Biochemist: Which surface does this antibody Fv cover on its target, the Immunity protein 35 domain-containing protein from Chitinophaga?

The target sequence is MVTYQEALGIIKKYLNIDQDASFFIMEDKTVEFEYGWVFFYQTTDYIEINGVKVGLGGNAPYIVDKRDGSVHVTGTAYPHQKYINDYIEKVKHLGE

The starting antibody is VH: EVQLVESGGGLVQPGGSLRLSCAASGLTLEFNAMRWVRQAPGKGLEWVSLILVADRTYYADSVKGRFIISRHNSKNILYLQMNSLRAEDTAVYFCARDDLFIGLDVWGQGTAVTVSA VL: DIQLTQSPSFLSASVGDRVTITCRASQGISKGLAWYQQKPGRAPKLLIYAASSLQSGVPSRFSGSGSGTVFTLTISSLQPEDFATYYCQQYYSNPWTFGQGTKLEIK

Modelled complex:
């Protein structure tokens, strides 16, 4: 299985964070579950509109599966727990 | 559009070395687990080696200590370094993508290795 | 390691026949089984994954069933292009292992 530090490294490479400092991983928001981690990210830059700083909205978090290090996109249409539950169900389908 | 192309096979004497390459297109090797699988003439399929996304590596007992799987992410090439070759290593070697939910969904066409005096 | 045993090892059948190939696992593997078709001089091609799910682009005459230790691949109406060797493979537990193969000849 991959470790948390390996998974963090994988998602940073996947989002090209080291080459493009436009994003950062919100490590304090990371959700661990049975098959891996959900990583959240945000813009390092923001746009100032009328004196208000505006960051990225609608950015889907990513799952990194601890079994092989694979990266899986989620979505923004539902709470992240639903995407986690859907992923767990997909793994369990192989186990039926 | 997704393709894996093996190369580097050939004739080699026992105890020799050979490096196989697997060039990928339509697939980013850095973010996929990959395997080598071999098939001796007239025989079935046998797994050889596995590399995970985090570059953790695994080997069949028959090749452990002699073969090294690796990859070059910027070139998008997977390698199999084969050392101390034996006659029983004679086979066609395939690279394939390892998918947790599907198995080996993408295969190369293979490269032949013959180990003979 | 999980051993997979296919039966029969060799099968001869006519175009239009219904063909069934069995794969038995030495221990429970749930639905972690795939079937591959390999024609001479070619790479294997994935047909079925998760015991019964049809891979994209595979004709609907192919089907899979089973769970646990006994699995089947069925070709409902054999076609001339189905002449090949068929392999089962488990991906439930490492190391992943293959069955010994079933060679299907068309009469």
């Amino acid at each position: 299985m991959v470790t948390y530090q390996e998974a963090l490294g994988i998602i940073k490479k996947y989002l090209n964070i080291d080459q493009d400092a436009s994003f950062f991983i919100m490590e304090d928001k990371t959700v661990e579950f049975e098959y891996g981690w959900v990583f959240f990210y945000q813009t390092t830059d923001y746009i100032e509109i009328n004196g208000v700083k505006v960051g990225l909205g609608g950015n889907a978090p990513y799952i990194v599966d601890k079994r092989d290090g694979s990266v899986h996109v989620t979505g923004t249409a539902y709470p992240h727990q639903k995407y986690i539950n859907d992923y767990i169900e997909k793994v369990k389908h192989l186990g039926e | 559009e997704v393709q894996l192309v093996e190369s580097g096979g050939g004739l080699v004497q026992p105890g020799g070395s050979l490096r196989l390459s697997c060039a990928a297109s339509g697939l980013t090797l850095e973010f996929n687990a990959m395997r080598w699988v071999r098939q001796a003439p007239g025989k079935g399929l046998e797994w050889v080696s596995l590399i995970l996304v985090a570059d953790r590596t695994y080997y069949a007992d028959s090749v452990k200590g002699r073969f090294i799987i690796s990859r070059h992410n910027s070139k998008n090439i997977l390698y199999l370094q084969m050392n101390s070759l034996r006659a029983e290593d004679t086979a066609v070697y395939f690279c394939a993508r390892d998918d947790l939910f599907i198995g080996l969904d993408v295969w190369g066409q293979g490269t032949a290795v013959t180990v003979s005096a | 390691d999980i051993q997979l045993t296919q039966s029969p090892s060799f099968l001869s059948a006519s175009v239009g026949d219904r063909v069934t190939i069995t794969c038995r696992a030495s221990q429970g593997i749930s639905k972690g089984l795939a079937w591959y078709q390999q024609k001479p001089g070619r790479a294997p091609k994935l047909l079925i994954y998760a015991a019964s799910s049809l891979q994209s682009g595979v004709p609907s005459r192919f089907s899979g069933s089973g769970s646990g230790t006994v699995f089947t691949l069925t070709i409902s109406s054999l076609q001339p292009e189905d002449f090949a060797t068929y392999y089962c493979q488990q991906y439930y537990s490492n190391p992943w292992t293959f069955g010994q193969g079933t060679k299907l000849e068309i009469k």

Structural biologist: It covers the N-terminus, the helix carrying Glu6 to Tyr14, the loop around Asp68, and a helical stretch from Tyr87 to Leu94. Target residues have no prefix, H: and L: mark the heavy and light chains, and numbering is sequential along each chain. The structures and effects on binding are all computed, so treat them as plausible estimates rather than measurements.

Biochemist: What does H:L52Y do?

Structural biologist: H:Leu52, in CDR-H2, rests against Asp68. With tyrosine, the modelled interaction gets much weaker, and the antibody has no reliable placement. The ring is probably too bulky for the space beside that loop.

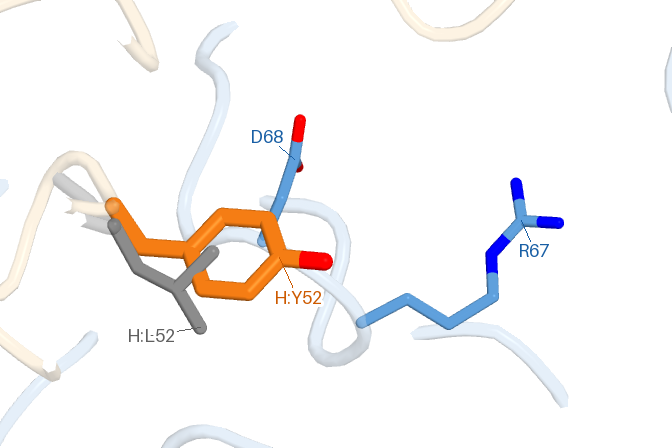
H:L52Y is overlaid on the parent pose near Arg67 and Asp68, with the old side chain gray, the new one orange and target residues blue. Here and below, any dashes link polar atoms that lie close in one sampled model; a bond that most other predictions lack is treated as absent in the text.

Biochemist: And H:L52D with H:R56L?

Structural biologist: Besides the leucine on Asp68, this replaces H:Arg56, which forms a salt bridge with Glu6 and a hydrogen bond to the Met1 backbone. The predicted effect is strongly negative, leaving the binding mode uncertain. Aspartate may repel Asp68, and leucine cannot keep the salt bridge, but their contributions cannot be separated.

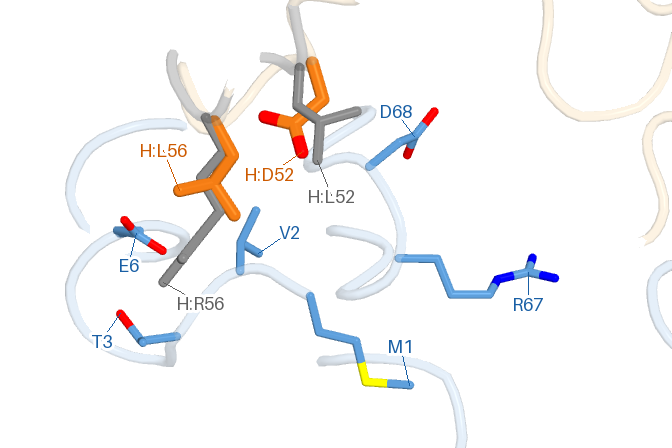
H:L52D and H:R56L are overlaid on the parent pose near Met1, Glu6 and Asp68.

Biochemist: What about H:L52I with H:R56K?

Structural biologist: The same contacts with Asp68, Glu6 and Met1 are at stake. This pair is expected to help, and the mutant becomes the parent sequence. Isoleucine still packs against Asp68, and lysine keeps the arginine's polar interactions. H:Tyr58 gains a hydrogen bond to the Met1 backbone, while H:Ala54 leaves Val2 and Glu6, and H:Phe101 leaves Leu94. Similar chemistry in a different shape may fit better, though neither substitution can take the credit alone.

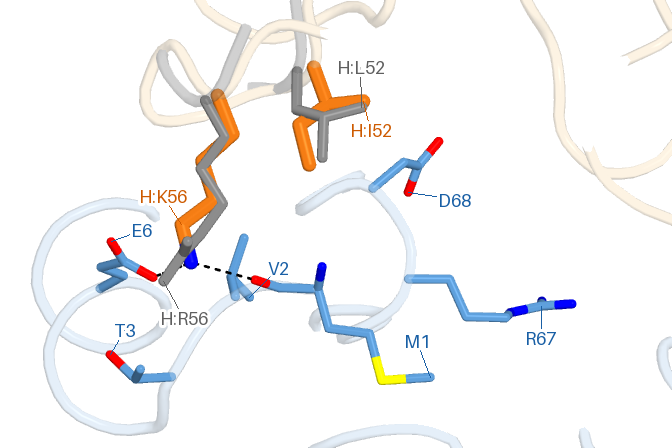
H:L52I and H:R56K are shown with Met1, Glu6 and Asp68.

Biochemist: How does H:L100F fare?

Structural biologist: H:Leu100, in CDR-H3, lies against Asp65, Arg67 and Asp68. Phenylalanine is expected to hurt badly, and no dependable complex emerges. Both side chains are hydrophobic, so I suspect the larger, flat ring is a poor match in shape.

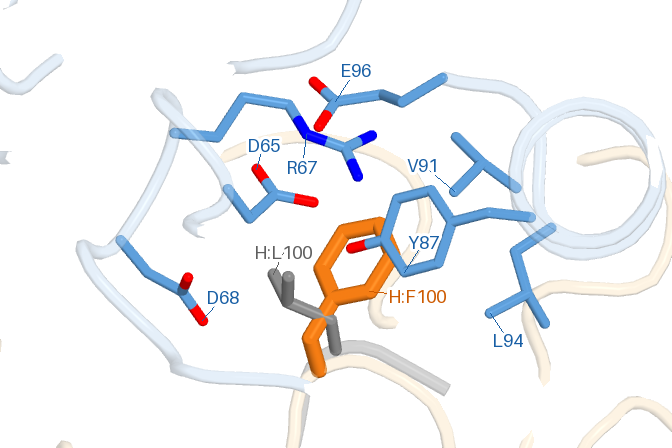
H:L100F is shown among Asp65, Arg67, Asp68, Tyr87 and Val91.

Biochemist: What happens with H:F31Y plus L:G32E?

Structural biologist: H:Phe31, in CDR-H1, packs against Lys13 and Tyr14, while L:Gly32, in CDR-L1, just grazes Leu94. The modelled interaction becomes far weaker, with no trustworthy arrangement to inspect. Each substitution puts a polar group near a largely nonpolar contact, so either could be responsible.

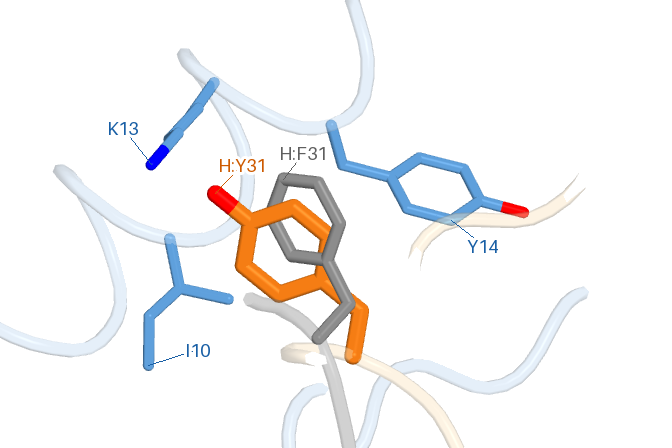
H:F31Y is shown beside Ile10, Lys13 and Tyr14.

Biochemist: And H:I52A?

Structural biologist: This trims the isoleucine lying on Asp68. The predicted effect is large and negative, and the antibody's position becomes uncertain. Alanine presumably leaves a gap. Taken with the tyrosine mutant, that suggests the site needs a medium-sized aliphatic side chain.

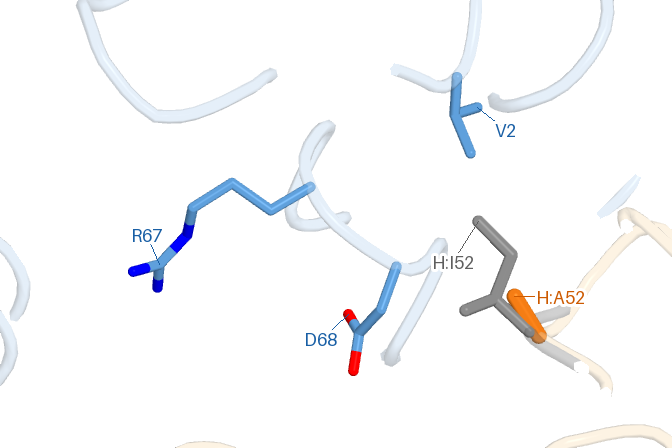
H:I52A is shown with Val2, Arg67 and Asp68.

Biochemist: What does H:F31Y do by itself?

Structural biologist: It adds a hydroxyl to the ring that touches Lys13 and Tyr14, and the modelled interaction gets weaker. Tyrosine keeps only Tyr14, while H:Glu30 now packs against Lys13. The hydroxyl may shift the ring along the helix. The loss is smaller than in the double mutant, implying that L:G32E adds harm of its own there.

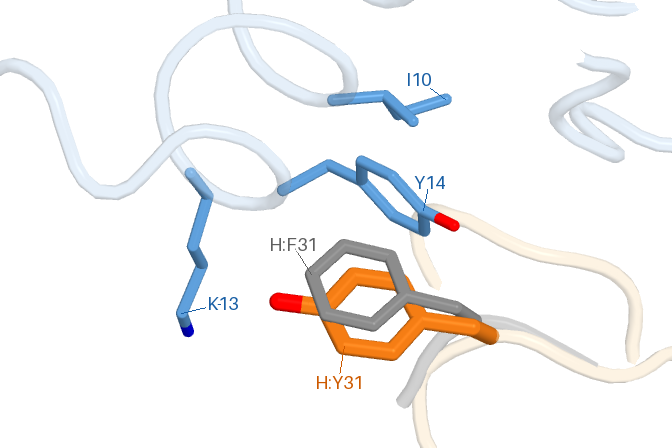
H:F31Y is shown against Ile10, Lys13 and Tyr14.

Biochemist: How about H:F31M with L:G32S?

Structural biologist: Again the phenylalanine starts on Lys13 and Tyr14, and the glycine at the edge of Leu94. Together these substitutions are expected to hurt greatly. Methionine retains only Tyr14, and serine makes a hydrogen bond to His93. Losing the aromatic ring may outweigh that bond, although the serine could also be costly.

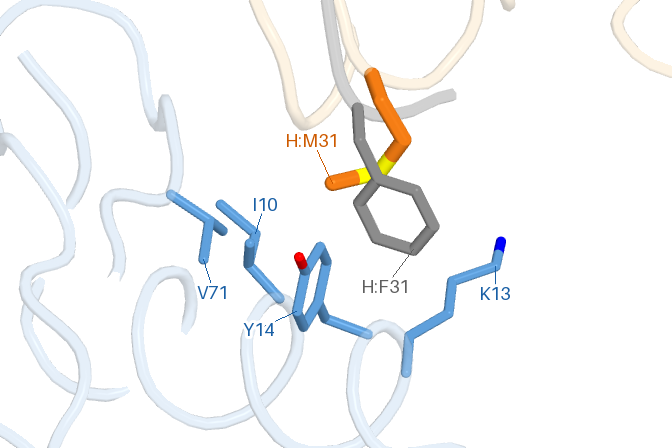
H:F31M is shown with Ile10, Lys13, Tyr14 and Val71.

Biochemist: And L:G32A?

Structural biologist: The glycine hardly reaches Leu94. With alanine the predicted effect is positive, so this becomes the parent sequence. L:Ala32 packs against Leu94, its methyl group probably filling a small hydrophobic gap without burying anything polar.

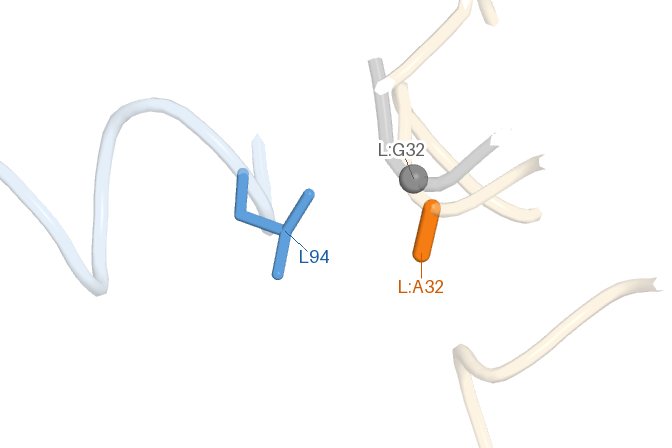
L:G32A is shown next to Leu94.

Biochemist: What comes of L:S30W?

Structural biologist: L:Ser30, also in CDR-L1, hydrogen-bonds to the backbone of Leu94, Gly95 and Glu96, and sits against the latter two. Tryptophan makes the modelled interaction weaker. It lies on Leu94 and Gly95 without those bonds, and L:Lys31 gains packing with Leu94 and Glu96, but L:Ala32 loses Leu94. The large ring seems to disturb how the loop meets the target's C-terminus.

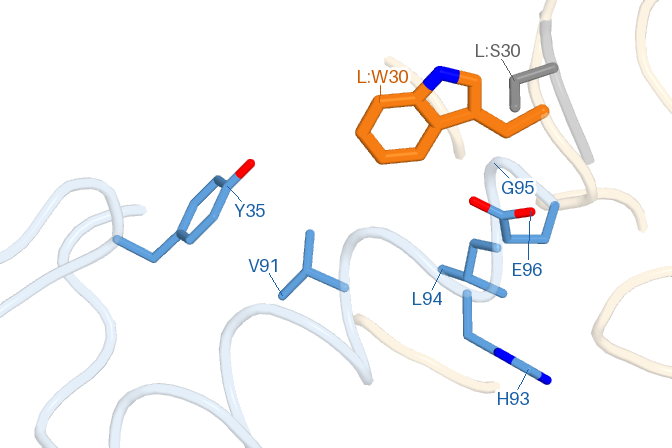
L:S30W is shown with His93, Leu94, Gly95 and Glu96.

Biochemist: What about H:I52L with L:K31Y?

Structural biologist: H:Ile52 touches Asp68, and L:Lys31 shares a backbone-to-backbone hydrogen bond with Leu94. The predicted effect is severely negative, with no convincing placement. Leucine is compatible with the starting complex, which casts suspicion on the tyrosine, but this mutant does not isolate it.

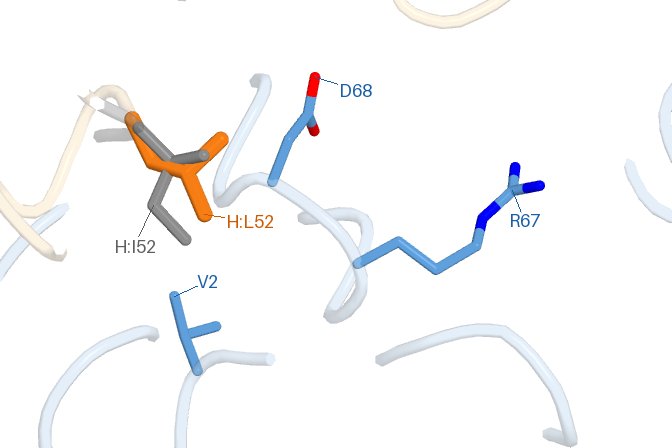
H:I52L is overlaid on the parent pose near Val2, Arg67 and Asp68.

Biochemist: And L:S30G?

Structural biologist: This removes the serine side chain from its hydrogen-bonding site along Leu94, Gly95 and Glu96. The modelled interaction gets stronger, and the mutant is the new parent sequence. Glycine only brushes those residues, while L:Lys31 gains packing against Leu94. The contacts alone do not explain the gain, since that packing also appears with tryptophan. Here, though, L:Ala32 keeps its contact, so perhaps glycine lets the whole loop settle around Leu94.

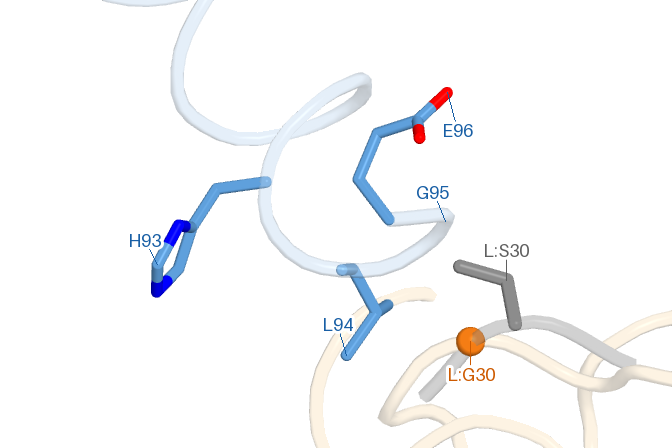
L:S30G is shown with His93, Leu94, Gly95 and Glu96.

Biochemist: How does H:F31Y behave in this background?

Structural biologist: H:Phe31 now contacts Ile10 as well as Lys13 and Tyr14. Tyrosine is again expected to hurt. It holds only Tyr14, and L:Lys31 loses its packing with Leu94, although L:Ser67 gains a hydrogen bond to the Glu96 backbone. The repeated result suggests that this patch prefers a ring without a hydroxyl.

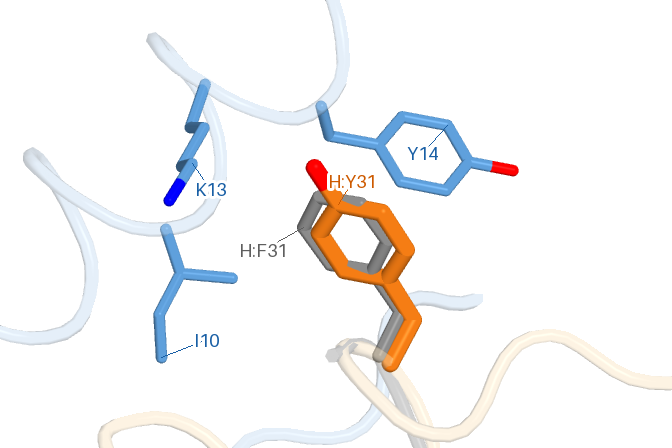
H:F31Y is shown near Ile10, Lys13 and Tyr14.

Biochemist: And H:F31P?

Structural biologist: That takes the ring away from Ile10, Lys13 and Tyr14. A much weaker modelled interaction follows, without a well-defined pose. Proline probably cannot span the patch, and its constrained backbone may distort CDR-H1.

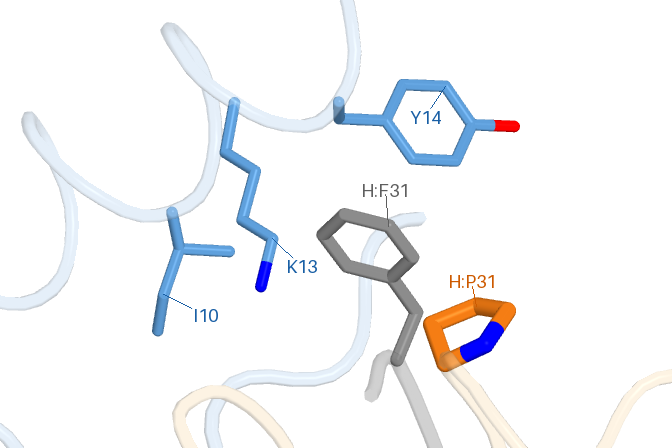
H:F31P is shown with Ile10, Lys13 and Tyr14.

Biochemist: What do H:E30R and H:V53W do together?

Structural biologist: H:Glu30 forms a salt bridge with Lys13. H:Val53 fits against Ile10 and Gly69, and its backbone hydrogen-bonds to that of Asp68. The pair is expected to hurt severely, and the resulting complex is too uncertain to read. Arginine could repel Lys13 and tryptophan could crowd the backbone pairing, and either might be enough.

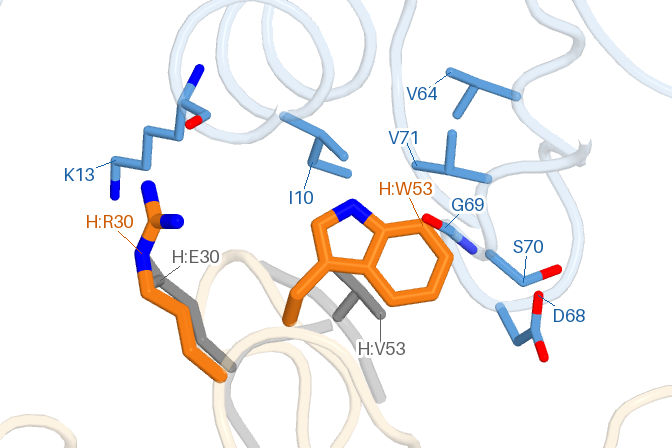
H:E30R and H:V53W are overlaid on the parent pose near Ile10, Lys13, Asp68 and Gly69.

Biochemist: How about H:A33M with H:K56E?

Structural biologist: H:Ala33, in CDR-H1, makes marginal contact with Asp68, while H:Lys56 engages Glu6 and the Met1 backbone. The predicted effect is strongly negative. Methionine still only skims Asp68, and glutamate loses the lysine's interactions while placing a negative charge near Glu6. H:Ala54 also loses Ile10 and H:Leu100 loses Arg67, though H:Asp98 no longer sits near the like-charged Asp68. Charge reversal is a plausible cause, but methionine may contribute.

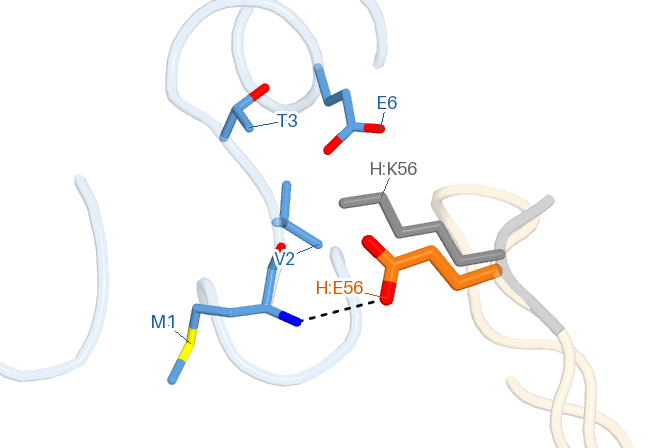
H:K56E is shown with Met1, Val2, Thr3 and Glu6.

Biochemist: And H:Y58V with L:K31L?

Structural biologist: In this parent sequence, H:Tyr58 of CDR-H2 only grazes Met1. L:Lys31 hydrogen-bonds to His93 and meets Leu94 through packing and a backbone bond. The modelled interaction gets weaker. Valine finds no consistent contact, while leucine keeps the backbone bond and packs against His93 and Leu94. Losing the hydrogen bond to His93 may matter, but so may losing the tyrosine.

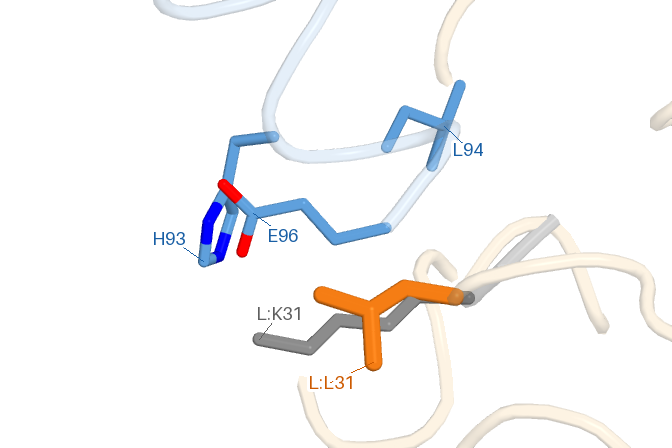
L:K31L is shown with His93, Leu94 and Glu96.

Biochemist: Which design comes out best overall?

Structural biologist: The one carrying H:L52I, H:R56K, L:S30G and L:G32A. Its modelled interaction is much stronger than the starting antibody's, and its interface is predicted with confidence.

Its sequence is VH: EVQLVESGGGLVQPGGSLRLSCAASGLTLEFNAMRWVRQAPGKGLEWVSLIIVADKTYYADSVKGRFIISRHNSKNILYLQMNSLRAEDTAVYFCARDDLFIGLDVWGQGTAVTVSA VL: DIQLTQSPSFLSASVGDRVTITCRASQGIGKALAWYQQKPGRAPKLLIYAASSLQSGVPSRFSGSGSGTVFTLTISSLQPEDFATYYCQQYYSNPWTFGQGTKLEIK

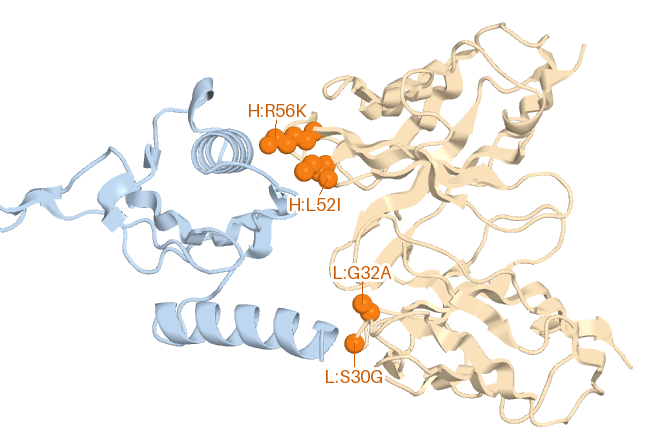
The whole final complex is shown with the target pale blue, the binder pale orange and the side chains that differ from the start as orange spheres.

Biochemist: So what does this target want from a binder?

Structural biologist: The predictions favor closely sized nonpolar side chains at the center: phenylalanine at H:31 against Ile10, Lys13 and Tyr14, and the aliphatic H:Ile52, H:Val53 and H:Leu100 around the Asp68 loop. H:Phe101 covers Tyr87, Lys90 and Val91, though no mutant tests it. Complementary charges flank this core, with H:Lys56 facing Glu6 and H:Glu30 facing Lys13. Around Leu94, the predictions favor a compact CDR-L1, with glycine at L:30, alanine at L:32 and L:Lys31 reaching His93.

They disfavor aromatic bulk at H:52, H:100 and L:30, shrinking H:52 to alanine, and replacing H:Phe31, even with tyrosine. Reversing the flanking charges or putting an acid at H:52 or L:32 also looks unfavorable, although that evidence comes from paired substitutions.